# Antibody Fv substitutions against the Rho-binding antiterminator

Target, the Rho-binding antiterminator: MKRLKVIIKDQFDKELIALAKVRPMNDHVLELHKSVEHIEIDDEIILPNMDLLYENPKDGKIYKLVGPFSEE

Starting Fv, numbered sequentially along each chain: VH: QVQLVQSGAEVKKPGSSVKVSCKASGGNFRKDKMHWVRQAPGQGLEWMGEITVGIGKTDYNQRFKGRVTITADESTSTAYMELSSLRSEDTAVYYCARSKLFIISEYLDIWGQGTLVTVSS VL: DIVMTQTPLSLSVTPGQPASISCRSSQSLLDFTGINQLHWYLQKPGQSPQLLIYEASKRFSGVPDRFSGSGSGTDFTLKISRVEAEDVGVYYCMQSYDYPDTFGQGTKLEIK

This is the structural model for those sequences.
Amino acid sequence: MKRLKVIIKDQFDKELIALAKVRPMNDHVLELHKSVEHIEIDDEIILPNMDLLYENPKDGKIYKLVGPFSEE
Amino acid sequence: QVQLVQSGAEVKKPGSSVKVSCKASGGNFRKDKMHWVRQAPGQGLEWMGEITVGIGKTDYNQRFKGRVTITADESTSTAYMELSSLRSEDTAVYYCARSKLFIISEYLDIWGQGTLVTVSS
Amino acid sequence: DIVMTQTPLSLSVTPGQPASISCRSSQSLLDFTGINQLHWYLQKPGQSPQLLIYEASKRFSGVPDRFSGSGSGTDFTLKISRVEAEDVGVYYCMQSYDYPDTFGQGTKLEIK
């Protein structure tokens, strides 16, 4: 599976849904955050830094991956 | 509307390399994925790999890993595919095609006109 | 790799008659959001492929409504309700579920 919807959380604890590009992953949440290559939100492509944080250069918001989003 | 225009046909000898260009016009090149798909004479379609233009990230079909290099130049809105160590079975039409970011499905909605590469002694 | 198998590999159709093309994948293409990662392309003689149907059943812009797609999971069908001369060419299904992207072998449609 190349892409999935994920739940991200900003530094103010607000949760959002973003698209994530992933490589094949195992079933663990910790493995998911290591498998995400980038997220796509608000017309921006955002890569993780070394602390696995995603900074939006447009507004300086910082996101952390929470986990996969399921519509069920 | 977005259009993809590819470089012209090439004749190559075995063991050499070829670099095909694909120039995008109309739209936002930085927010595209550019794919390369080839078709040997009388054969079907074979996906070679892609580049996420805005970040330079590539993903290759393992059948070609080690011989294929995909790059993009945002200043000219041009993607490139280079195939090295050419063999006669690499004779094919090479297509570029794009998919959009920010949608979950990666379907190829715009295709270039194709570039014939002939590998012969 | 996900193997895509098309049937038939060739068909010859009288103009105005329906045509049906099957595509089967070696694993489910239905993602967890309920979207089938299966797309249909037509390559007319001497032309590049063009997108017809995306996500199994959605017609791409400008595609006539005589083309329809159906199916889910591993079994998919492209239907042409009334074949016209301009529909000749080779039809390909493609999966975008997992790397590498893979195509079916193609189905050549001819007018008889």
């Amino acid at each position: 599976m190349k892409r999935l919807k994920v739940i991200i959380k900003d530094q103010f604890d607000k949760e959002l849904i973003a698209l994530a590009k992933v490589r094949p992953m195992n079933d663990h949440v910790l493995e998911l955050h290591k498998s995400v290559e980038h997220i796509e939100i608000d017309d921006e492509i955002i890569l993780p830094n070394m602390d696995l944080l995603y900074e939006n250069p447009k507004d300086g918001k910082i996101y952390k991956l929470v986990g996969p989003f399921s519509e069920e | 509307q977005v259009q993809l225009v590819q470089s012209g046909a090439e004749v190559k000898k075995p063991g050499s390399s070829v670099k095909v260009s694909c120039k995008a016009s109309g739209g936002n090149f930085r927010k595209d994925k550019m794919h390369w798909v080839r078709q040997a004479p009388g054969q079907g379609l074979e996906w070679m790999g892609e580049i996420t233009v805005g970040i330079g990230k590539t993903d290759y079909n393992q059948r070609f890993k080690g011989r294929v290099t995909i790059t993009a130049d945002e200043s000219t809105s041009t993607a490139y595919m280079e195939l090295s160590s050419l063999r006669s079975e690499d004779t094919a039409v090479y297509y570029c095609a794009r998919s959009k970011l920010f949608i979950i499905s990666e379907y190829l909605d715009i295709w270039g006109q194709g570039t014939l590469v002939t590998v012969s002694s | 790799d996900i193997v895509m198998t098309q049937t038939p590999l060739s068909l010859s159709v009288t103009p105005g008659q329906p045509a049906s093309i099957s595509c089967r994948s070696s694993q489910s293409l239905l993602d967890f959001t309920g979207i089938n990662q299966l797309h249909w392309y037509l390559q007319k003689p001497g032309q590049s492929p063009q997108l017809l149907i995306y996500e199994a059943s959605k017609r791409f812009s400008g595609v006539p409504d005589r083309f329809s797609g159906s199916g889910s999971g591993t079994d998919f069908t492209l239907k042409i309700s009334r074949v016209e001369a301009e529909d000749v060419g080779v039809y390909y299904c493609m999966q975008s579920y997992d790397y590498p992207d893979t195509f079916g072998q193609g189905t050549k449609l001819e007018i008889k």

Nothing was measured in the lab: every structure and every effect came from computational prediction.

## VH K33I + VL Y97F

This mutant was predicted to strengthen binding and became the running best. VH K33 in CDR-H1 had sat near target R3 and K21, so a neutral isoleucine probably relieved charge repulsion. In CDR-L3, VL F97 packed against target M1, whereas the tyrosine had made a backbone hydrogen bond with target K2. Either substitution could have supplied the gain.

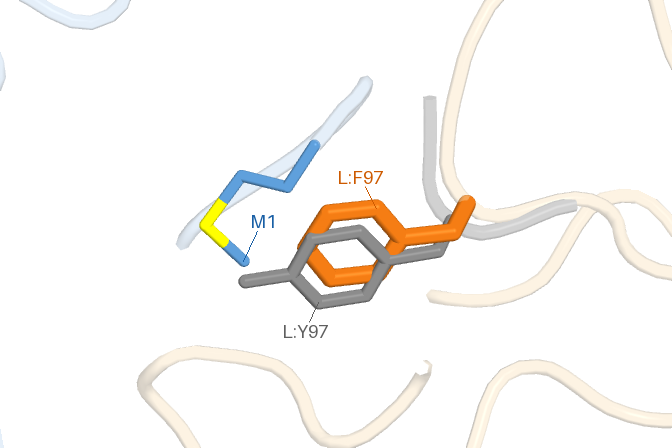
VL Y97F beside target M1, with the old side chain gray, the new one orange and the target blue. Each close-up shows one of several predicted models, with close polar atoms joined by dashes; the text counts only contacts that most of the models share.

## VH I103T + VL D98L

Predicted binding weakened, and the pair was dropped. VL D98 in CDR-L3 had hydrogen-bonded to the backbone of target M1, which a leucine side chain cannot do. VH 103 in CDR-H3 only grazed target R3 and L19 with either residue, making the lost bond the likelier cause.

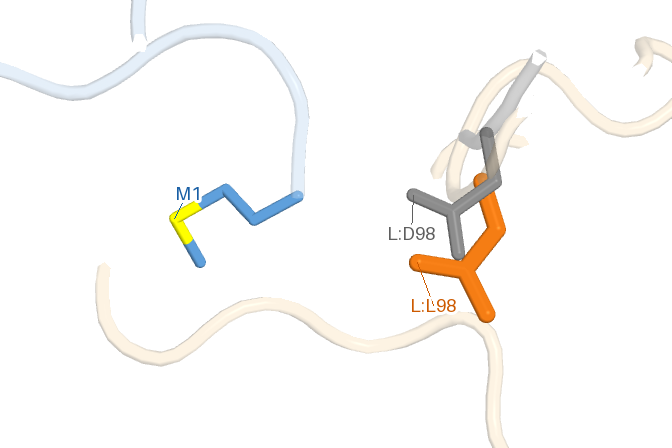
VL D98L next to target M1.

## VH I104Q + VL Y99Q

The two glutamines were predicted to weaken binding and were not kept. VH I104 in CDR-H3 had rested on target R3 and L4, which glutamine merely brushed. VL Q99 in CDR-L3 lay against target K2 and P24 but lacked the tyrosine's packing and hydrogen bond with target K21. Either loss may have mattered.

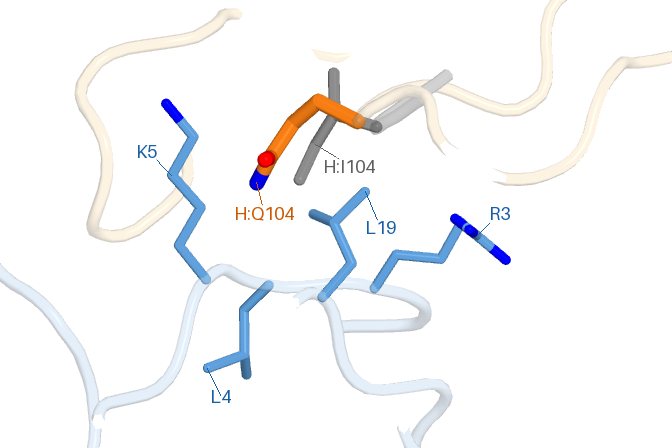
VH I104Q among target R3, L4, K5 and L19.

## VH D59R + VL Y99D

This combination was predicted to weaken binding greatly, leaving the running best unchanged. No reliable pose emerged. VH D59 in CDR-H2 had lacked a steady target contact, whereas VL Y99 had engaged target K2 and K21. Losing that ring while adding a positive charge near target lysines may have been costly.

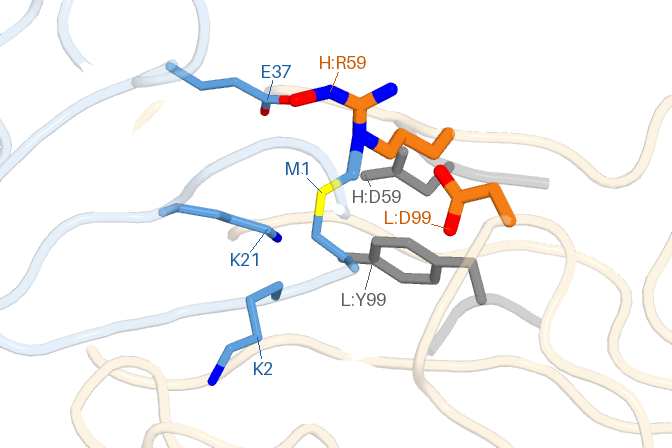
VL Y99D and VH D59R with target M1, K2, K21 and E37.

## VL F32L + VL Y99T

Modelled binding strengthened, and both substitutions were carried forward. VL L32 in CDR-L1 kept the phenylalanine's contact with target M1, reached target S70 and formed a backbone hydrogen bond with target E71. VL T99 left target K2 and K21 for P24. Those lysines gained salt bridges from VH E50 and VH D59, respectively, perhaps compensating for the tyrosine.

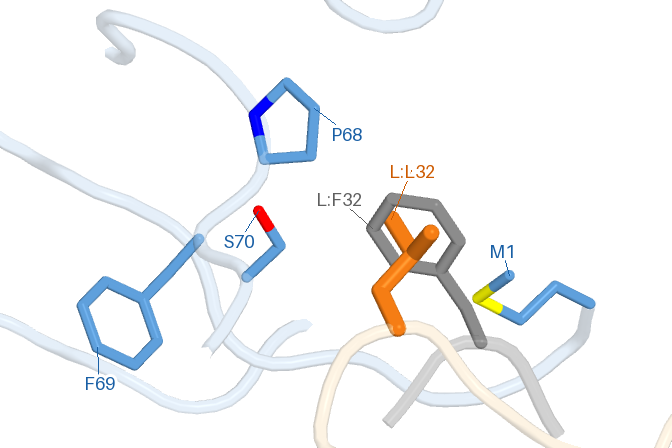
VL F32L near target M1, P68, F69 and S70.

## VH K57H + VH L101D

The mutant was predicted to weaken binding sharply and was discarded. It could not be placed with confidence. VH K57 in CDR-H2 had lain against target E37, and VH L101 in CDR-H3 against target E40 and I45. Aspartate plausibly replaced that hydrophobic packing with repulsion from target E40, though the histidine may also have contributed.

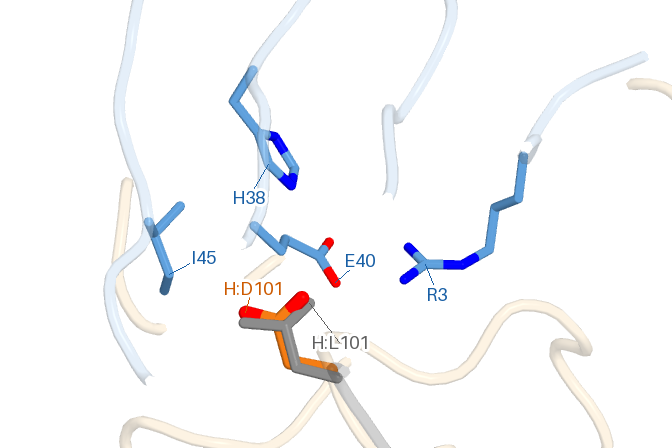
VH L101D laid onto the earlier design's pose, with target R3, H38, E40 and I45.

## VH T52I + VH L108F + VL F97Y + VL D101N

Together, these were predicted to weaken binding greatly, and none was kept. The pose was uncertain. VH T52 in CDR-H2 and VH L108 in CDR-H3 had made little or no target contact, while VL F97 had engaged target M1 and K2. Neutralizing VL D101 in CDR-L3 removed the charge paired with target K2, one possible cause among several.

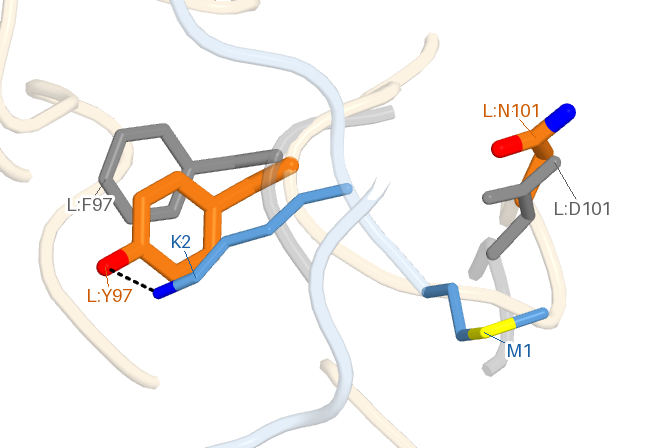
VL F97Y and VL D101N beside target M1 and K2.

## VH F102Y + VL F97D

Computed binding was far weaker, so the running best stood. VH F102 in CDR-H3 had covered target E40, D43 and E44, and VL F97 had packed against target M1. Aspartate would suit methionine poorly, and the tyrosine hydroxyl might not have fitted, but no dependable pose was available to check either idea.

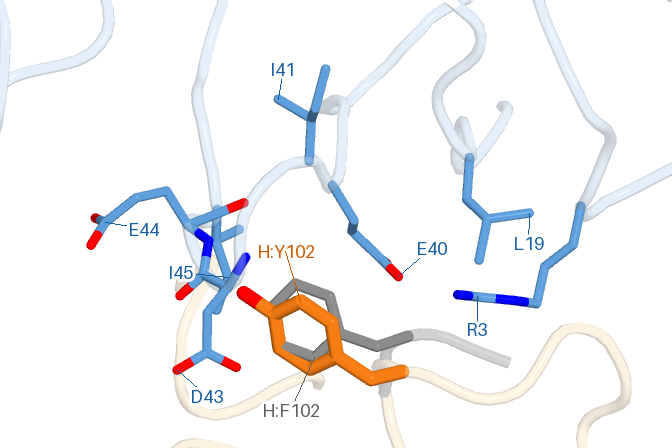
VH F102Y laid onto the earlier design's pose, near target E40, D43, E44 and I45.

## VH D59R + VH E106D

This pair was predicted to weaken binding and was set aside. VH R59 gained a salt bridge to target E37 and a hydrogen bond to the target V22 backbone, but faced target K21 with a like charge where aspartate had paired with it. In CDR-H3, the shorter VH D106 still bridged target K2 and R3 but no longer K21. Poorer charge pairing around that lysine probably outweighed the gains.

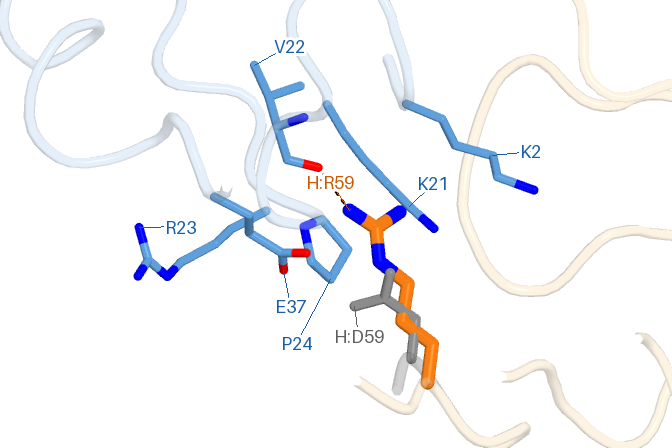
VH D59R with target K21, V22, P24 and E37.

## VH E106G + VL T33N

Predicted binding was weaker than for the running best, which was retained. Glycine erased the salt bridges from VH E106 to target K2, R3 and K21. In CDR-L1, VL N33 exchanged threonine's packing on target K5 for contact with target L4 and hydrogen bonds to the target R3 and K5 backbone, apparently too little compensation.

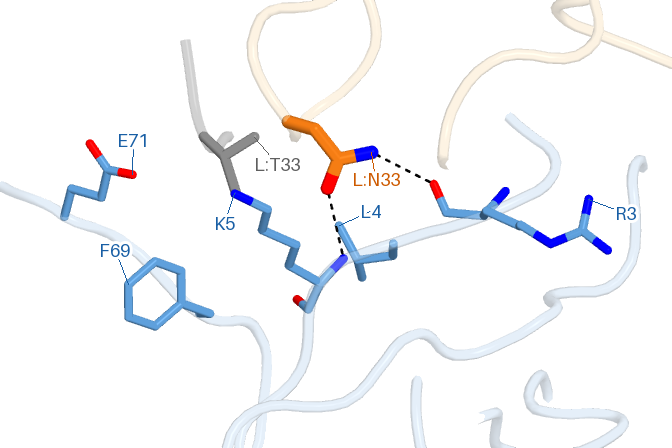
VL T33N alongside target R3, L4 and K5.

## VL L32F + VL F97Y + VL D98G + VL T99D

These substitutions were predicted to weaken binding severely and were dropped. VL L32, VL F97 and VL D98 had all held target M1, while VL T99 had touched target P24. Disturbing so much around the target's N-terminus may explain the result, but the mutant gave no trustworthy pose.

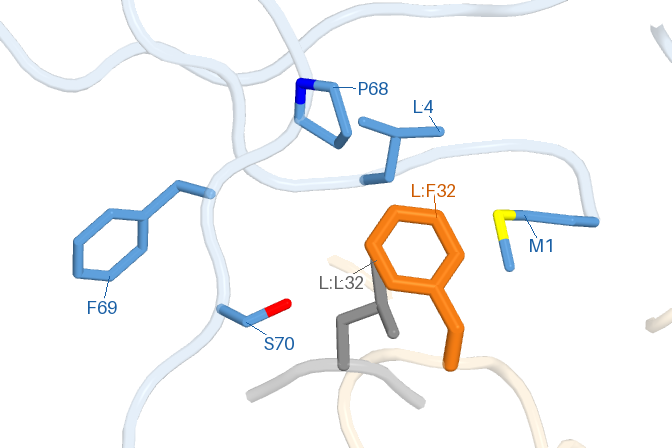
VL L32F near target M1, L4 and S70.

## VH T52H + VH I55Y + VH K57R + VH I104W

Modelled binding weakened, and the running best stayed. The Fv adopted a different pose. In CDR-H2, VH H52 met target R3, VH Y55 left target H38, I45 and L47 for L19, and VH R57 paired with target E40 while approaching the positive R3. VH W104 reached target P68 and S70. The bulkier side chains possibly did not fit the earlier arrangement.

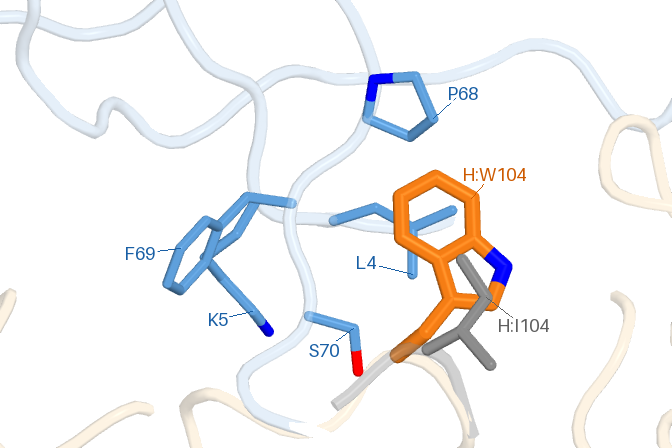
VH I104W near target L4, P68 and S70, with the old binder laid onto the new pose.

## VH K57S + VH I104L + VL T33D + VL T99Y

This mutant was predicted to strengthen binding and became the running best. VH S57 hydrogen-bonded to target E37, and VH L104 shifted from target R3 and L4 toward K5, keeping L19. VL D33 added contact with target L4 and a hydrogen bond to the K5 backbone, in a basic stretch that should suit an acid. VL Y99 regained target K2 and K21. These gains seemingly outweighed the salt bridges lost by VH E50 and VH D59.

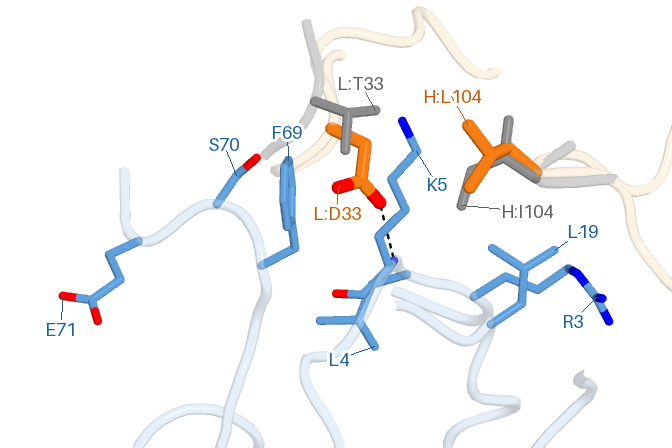
VH I104L and VL T33D with target R3, L4, K5 and L19.

## VH F102N + VL D98E

A large weakening of binding was predicted, and neither substitution was kept. VH N102 preserved the backbone hydrogen bond to target E40 but lost the ring's packing across target E40, D43, E44 and I45. The longer VL E98 no longer bonded to the target M1 backbone. Side-chain shape may have mattered at both sites.

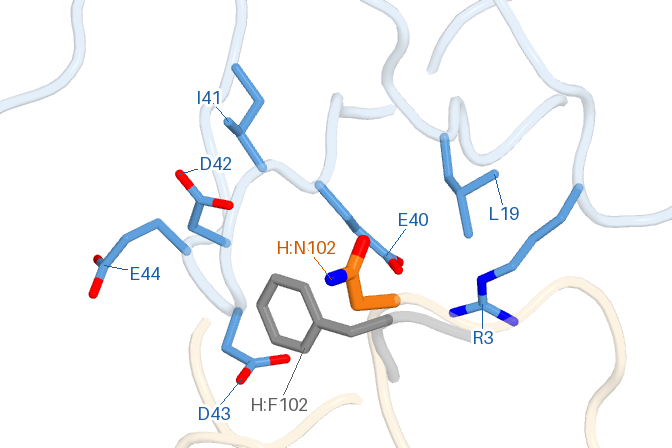
VH F102N beside target E40, D43 and E44.

## VH S57K + VH L104I

These reversions were predicted to strengthen binding and were carried forward. VH K57 replaced serine's hydrogen bond with a salt bridge to target E37, despite lying near target K21. VH I104 touched the target more lightly than leucine had, and other contacts came and went. The salt bridge may have helped, but the contacts did not fully explain the gain.

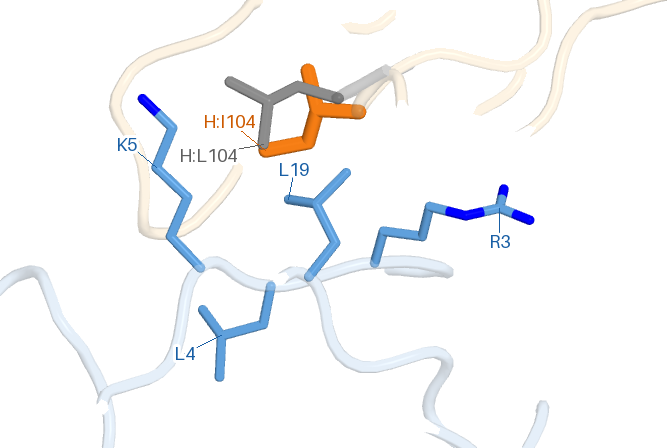
VH L104I among target R3, L4, K5 and L19.

## VH F102K + VL S96Q

Computed binding weakened greatly, so the running best was unchanged. Despite the nearby acids, VH K102 formed no salt bridge and lost both the ring's packing and the backbone hydrogen bond to target E40. VL 96 in CDR-L3 only skimmed target K2 before and after, pointing to the lost phenylalanine as the likelier cause.

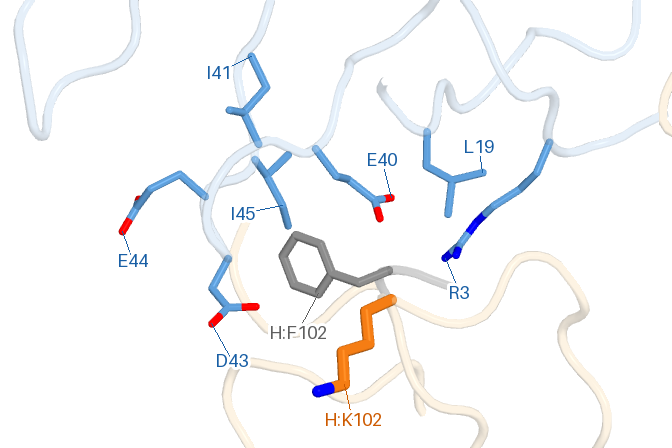
VH F102K with target R3, L19, E40 and D43.

## VH K33I + VL F32L + VL T33D + VL Y97F

The best design overall carried these net substitutions and was predicted to bind far more strongly than the start, with a confidently modelled interface.

Final Fv: VH: QVQLVQSGAEVKKPGSSVKVSCKASGGNFRKDIMHWVRQAPGQGLEWMGEITVGIGKTDYNQRFKGRVTITADESTSTAYMELSSLRSEDTAVYYCARSKLFIISEYLDIWGQGTLVTVSS VL: DIVMTQTPLSLSVTPGQPASISCRSSQSLLDLDGINQLHWYLQKPGQSPQLLIYEASKRFSGVPDRFSGSGSGTDFTLKISRVEAEDVGVYYCMQSFDYPDTFGQGTKLEIK

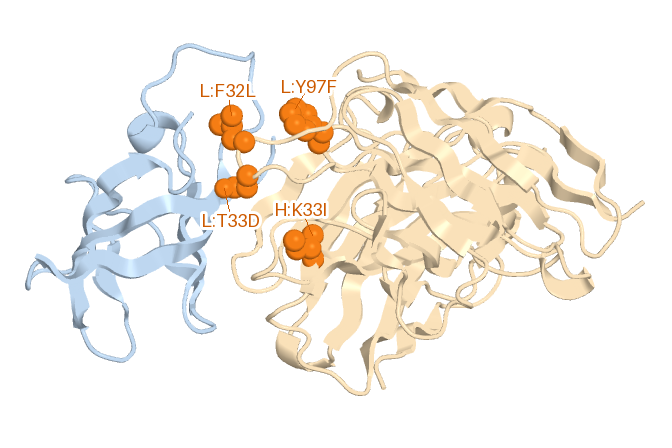
The final complex, with the target pale blue, the binder pale orange and side chains differing from the start as orange spheres.

The predictions favored acids facing the target's basic N-terminal stretch: VH E106 against target K2 and R3, VL D101 against target K2, and VL D98 and VL D33 bonding to the backbone of target M1 and K5. They favored hydrophobic VL L32 and VL F97 around target M1, and a neutral residue at VH 33.

On the target's acidic side, they favored phenylalanine at VH 102 across target E40, D43 and E44, aliphatic VH I55 and VH L101 on target I45, and lysines at VH 31 and VH 57 for target D43 and E37. VH 104 accepted isoleucine or leucine, and VL 99 tyrosine or threonine.

Since substitutions always came in groups, the warnings remained inferences. The predictions disfavored replacing VH F102 or VL D98, shortening VH E106, placing arginine at VH 59, putting aspartate at VH 101, VL 97 or VL 99, and adding several bulky residues to CDR-H2 and CDR-H3 at once.